# Side-chain substitutions in a minibinder for a Kaistella prolyl isomerase

## The starting interface

The target was a peptidyl-prolyl cis-trans isomerase from Kaistella, possibly a single domain of it, and the binder was an 81-residue miniprotein. All structures and binding outcomes described here were predicted computationally, and none was measured.

Target sequence: MKYFPLFVLFFLASCVQHQPEYSPASRSLSEQEMQVSKNRTKVLNNLEKSQIEDWIKSQPEKYYSTSLNYWVNMENLQSRPRKNNGDLISYQYEIYDFGWVKLYDKPVENLNVNFGRFEELKPIEDALRYMNEGEEVTLLIPSALAYGAVGDGDKISNDMPLIVKLKVL

Starting binder: MKRKIKKPKPVKVKIDTNIPERTVKVNGQEFVIVIELDEEDGLYYAHVFKDGEFIEVHSIASADDIPDNEIQVVLPVEEEE

The binder presented a face built from strands. Its Y45, H47, F49 and F54 lay along the target helix spanning S30 to N45, where binder E36, D38, E40 and D41 formed salt bridges to target K38 or K42. Binder strands 1 and 7 covered target L121, Y147 and V150, while binder D68 paired with target R82.

Each design was compared with the template, the highest-ranking sequence up to that point.

## The sheet face and strand 1

Design 1, A46->K/A63->S, ranked level with the starting template. The new lysine only grazed target A144, and the serine gave up the alanine's contact with target S67. The binder shifted, with its P8 replacing P10 against target V150 and D152. The template was kept.

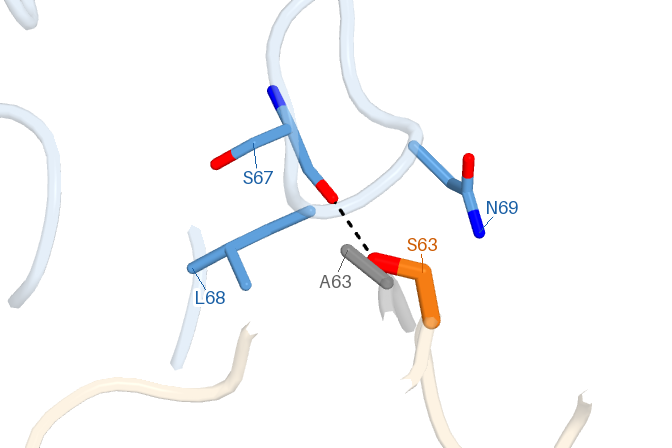
A63->S near target S67, L68 and N69, with the old side chain gray, the new one orange and target residues blue. Dashes in these pictures mark polar contacts in a single prediction; the text goes by what most predictions agree on, which may be fewer bonds.

With M1->V/H47->L, design 2 ranked lower and was dropped. Binder position 1 had no lasting contact as either residue, and leucine met target M34 as histidine had. The binder moved, however, and its E36 stopped packing against target K38. A purely hydrocarbon side chain may suit this partly polar helix face less well.

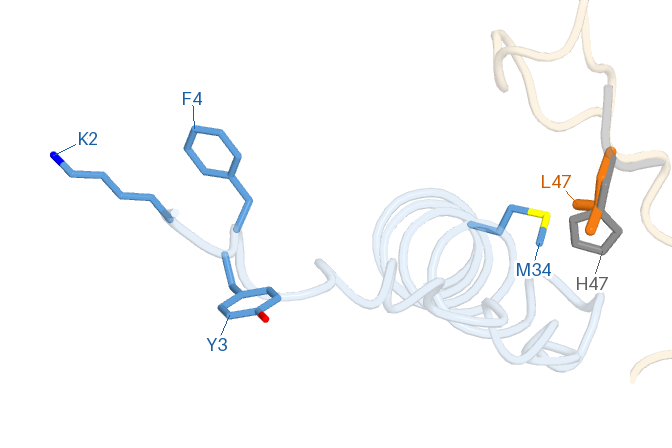
H47->L with target M34, K2, Y3 and F4.

K12->G/S62->N placed design 3 far lower, and it was discarded. Binder K12, in strand 1, had lain against target E120, L121 and Y147, whereas glycine made no stable contact. Position 62 skimmed target S67 and N69 before and after. Removing the long lysine, while loosening the strand with glycine, was the likelier cause.

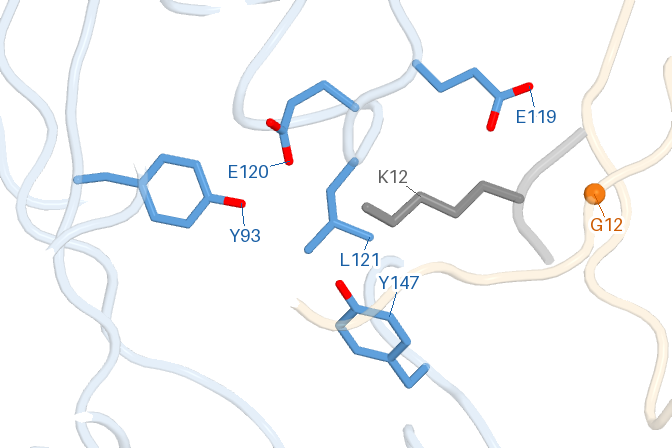
K12->G near target E120, L121 and Y147.

Design 4 carried D51->N/F54->E and ranked about the same, leaving the template in place. Binder loop position 51 stayed clear of the target. In strand 5, phenylalanine's packing against target E33, M34 and S37 gave way to a glutamate hydrogen bond with S37. Binder V34 also reached target M34, perhaps compensating for the missing ring.

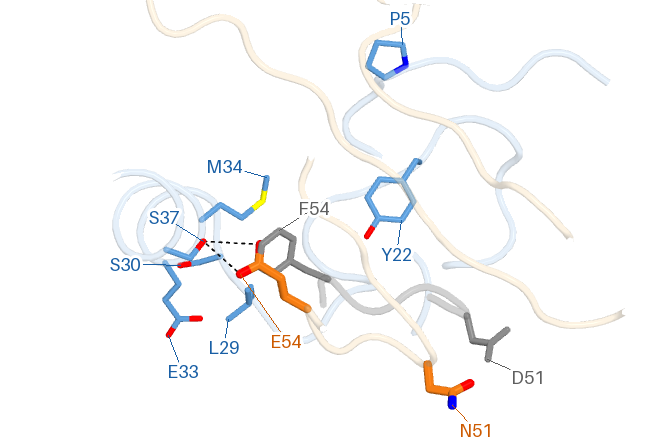
F54->E and D51->N, with target S30, E33, M34 and S37.

## Strands 6 and 7 and the adjoining loops

E30->Q/S59->R made no clear difference in design 5 and was not retained. Binder position 30 remained outside the interface. In strand 6, S59 had hydrogen-bonded to target N45, while arginine only brushed that residue and others nearby, including A144. The serine bond appeared dispensable, although a new salt bridge from binder K12 to target E125 may have offset its loss.

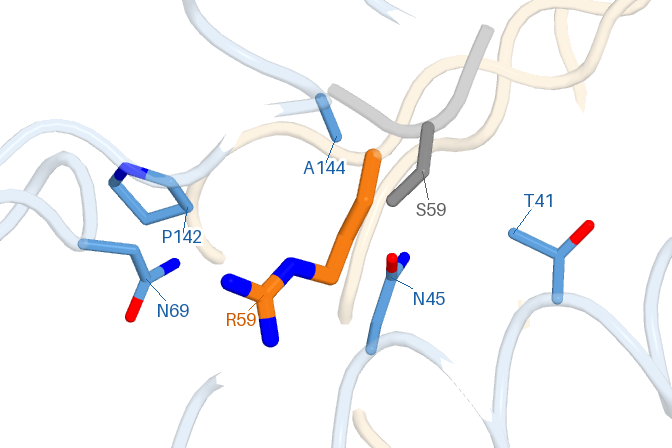
S59->R near target T41, N45, N69 and A144.

Design 6, E21->K/V74->M, ranked lower and was set aside. Neither residue at binder position 21 engaged the target. V74, in strand 7, had rested against target Y147 and V150, but methionine held no contact there and the binder shifted. A compact, branched side chain plausibly fitted this hydrophobic patch better than a long, flexible one.

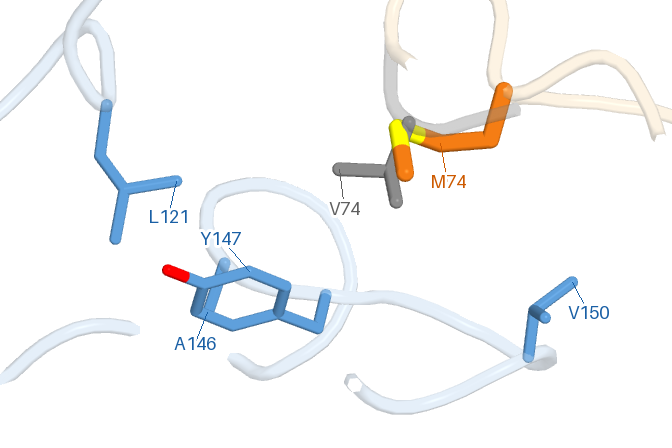
V74->M near target L121, Y147 and V150.

Design 7, P8->G/S59->A, ranked higher and became the template. Binder P8 had only grazed target G153, whereas glycine formed a main-chain hydrogen bond with target G151. Glycine supplies the amide hydrogen and flexibility that proline lacks, which may have helped strand 1 settle as binder P10 moved onto target L121 and Y147. Alanine gave up the bond to target N45, and the two contributions could not be separated.

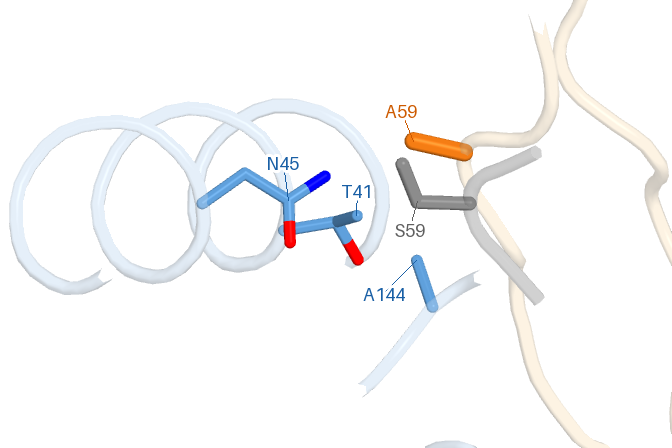
S59->A near target T41, N45 and A144.

H58->N/I66->D put design 8 above that template, and both substitutions were carried forward. Binder loop residue I66 had made no stable contact, but aspartate lay against target L68 and formed a salt bridge with target K122. Position 58 went from a slight touch on target T41 to no consistent contact. The new charge pair was the more evident explanation, though it was not tested alone.

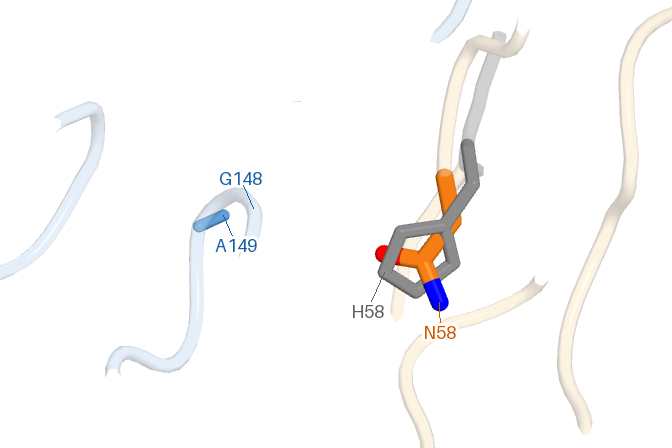
H58->N beside target G148 and A149.

For design 9, A59->L/Q72->L, the rank fell and the template stood. Binder L59 gained packing against target T41, which binder Y45 lost. In strand 7, Q72 had hydrogen-bonded to the backbone of target K122, L145 and A146, while leucine kept only the contact with target L121. Leaving those backbone groups without an amide partner was probably costly.

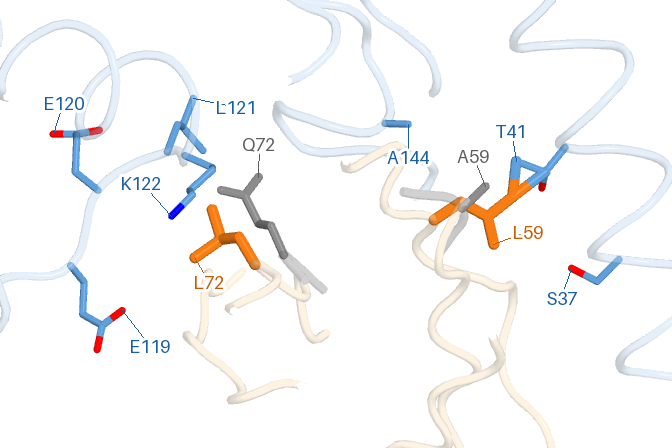
Q72->L and A59->L, with target T41, L121, K122 and A144.

Design 10 introduced V57->K/D68->N, with a similar rank and no change of template. Binder loop residue 57 moved from target S37 and K38 to target A149 and V150. Asparagine replaced the salt bridges of binder D68 to target R82 and K122 with a hydrogen bond to R82, suggesting that this charge was not essential.

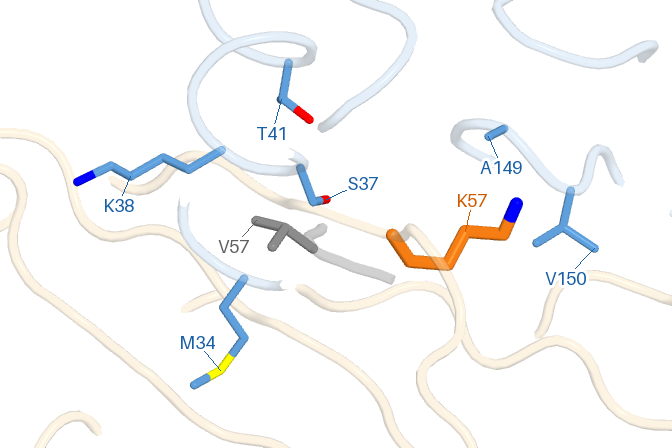
V57->K near target S37, K38, A149 and V150.

## Strand 4 and the loop at positions 56–58

I19->V/V48->A ranked higher, making design 11 the template. Neither binder position, one in a loop and one in strand 4, touched the target before or after. Elsewhere, binder V34 gained target M34, F49 gained target S30, and E56 hydrogen-bonded to target S37. The smaller side chains may have let the sheet settle against the helix, but no direct contact explained the gain.

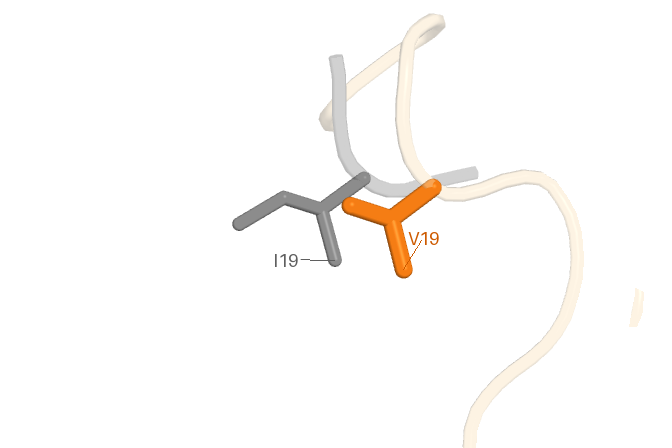
I19->V, with no target residue close enough to be drawn.

Design 12, L43->Y/A59->L, ranked below the new template and was dropped. Tyrosine in strand 4 added packing and a hydrogen bond with target N69, while leucine made only glancing contacts. Binder E56 lost its bond to target S37, and V57 its main-chain bond to target A149. Leucine at 59 may have disturbed this loop, though it was never introduced alone.

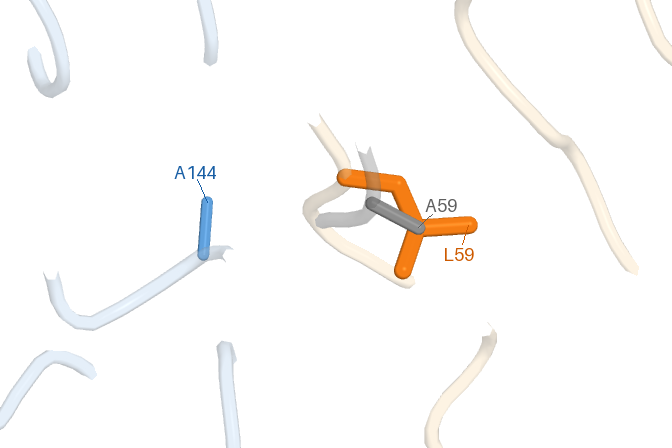
A59->L beside target A144.

A lower rank followed N58->L/S62->F in design 13, which was not kept. In the template, binder N58 now hydrogen-bonded to target S143 and D159 and nestled against target A144, G148 and A149. Leucine could not make those bonds and merely skimmed A144. Binder position 62 remained peripheral, so the missing amide probably mattered more.

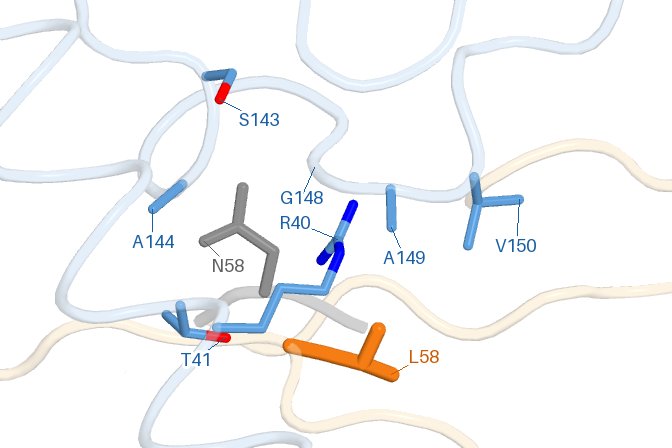
N58->L near target S143, A144, G148 and A149.

Design 14 combined Y45->Q/V74->L and ranked lower, so the template remained. Glutamine hydrogen-bonded to the backbone of target K38 but lost the tyrosine's packing against target K42. Leucine retained target Y147 and V150 and added A146, yet binder P10 came away from target L121 and Y147. Either the missing ring or crowding near strand 1 could have been responsible.

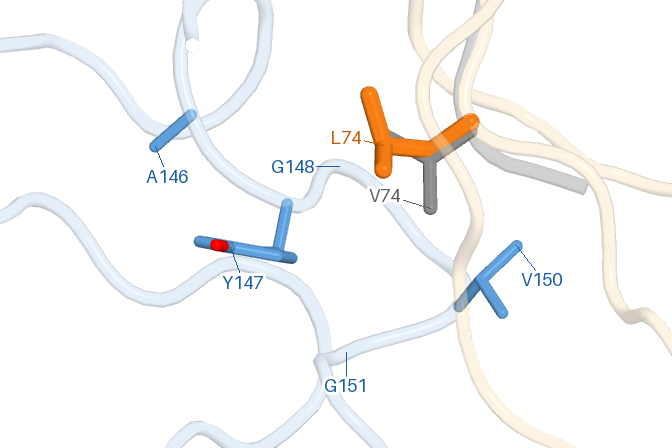
V74->L near target A146, Y147 and V150.

With H47->Q/E56->R, design 15 ranked alongside the template and did not replace it. Glutamine lost target K38 but kept M34 and bonded to its backbone, consistent with a preference for polarity at binder position 47. Reversing the charge at 56 traded a salt bridge with target R40 for one with target D159, so either sign could find a partner.

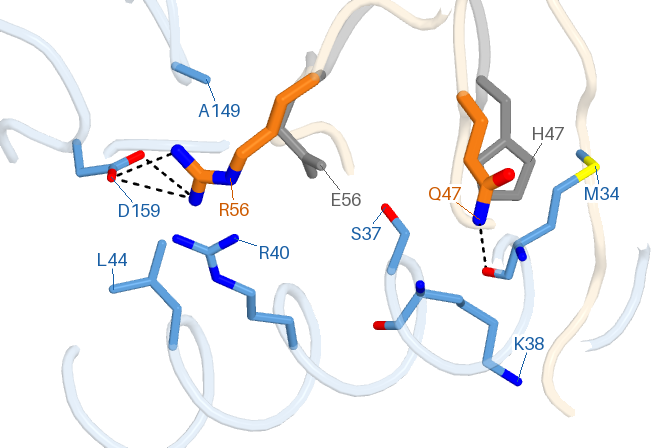
E56->R and H47->Q, with target M34, K38, R40 and D159.

## Around target K122 and L145

Design 16, K7->L/E70->F, left both rank and template essentially unchanged. Binder position 7 only grazed target D152 and G153 as either residue. Phenylalanine stayed against target K122, with a backbone hydrogen bond in place of the salt bridge. Removing the glutamate also relieved a like-charge approach to target E125, and these effects may have cancelled.

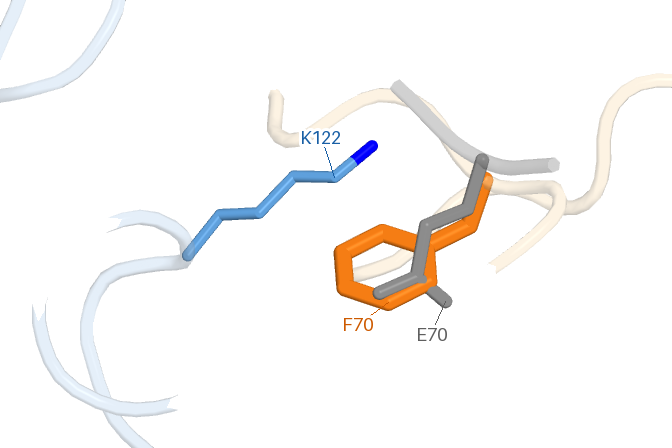
E70->F beside target K122.

F54->M/I60->M gave design 17 a comparable rank and was not adopted. Binder M54 preserved the contacts with target E33, M34 and S37. In strand 6, M60 kept target A144 and L145 but lost N45. Methionine appeared to supply enough hydrophobic surface at both sites.

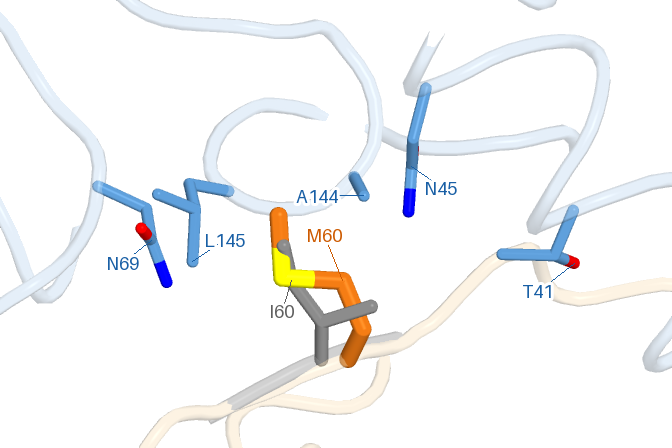
I60->M near target N45, A144 and L145.

## The resulting binder

Design 11 was the best overall, ranking far higher than the start with a confidently predicted interface. It carried P8->G/I19->V/V48->A/H58->N/S59->A/I66->D.

Final binder: MKRKIKKGKPVKVKIDTNVPERTVKVNGQEFVIVIELDEEDGLYYAHAFKDGEFIEVNAIASADDDPDNEIQVVLPVEEEE

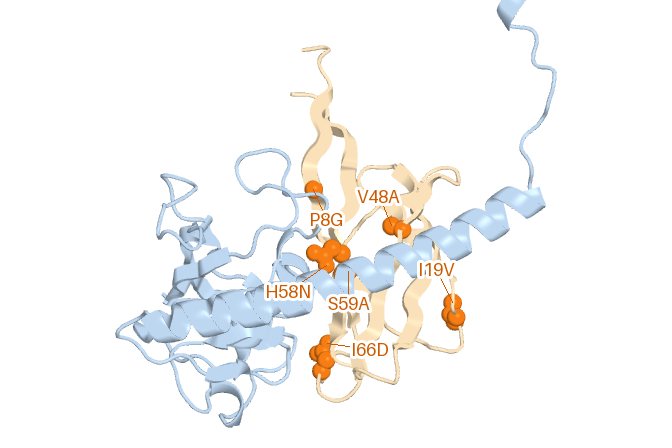
The final complex, with the target pale blue, the binder pale orange and side chains that differ from the start as orange spheres.

## What the target favored

Because substitutions came in pairs, preferences at single positions remain inferences. Around target L121, K122, Y147 and V150, the predictions favored binder P10, a long side chain at K12 and a compact valine at 74. They also favored groups able to hydrogen-bond with the target's loops, namely the G8 backbone and the amides of N58 and Q72. An acid at binder position 66 suited target K122, whereas the charges at 68 and 70 appeared replaceable.

Along the target helix, the favored face had tyrosine at binder position 45, a polar residue at 47, and the acids E36 and D38 opposite target K38 and K42. Smaller residues at 19, 48 and 59 accompanied higher ranks, while positions 54, 56, 57 and 60 tolerated alternatives.

The predictions argued most strongly against the pair containing glycine at 12. They also disfavored designs with leucine at 47, 58, 59 or 72, or a longer side chain at 74. Added hydrophobic bulk did not raise predicted binding, and it looked especially unsuitable where it displaced an amide hydrogen-bonded to the target.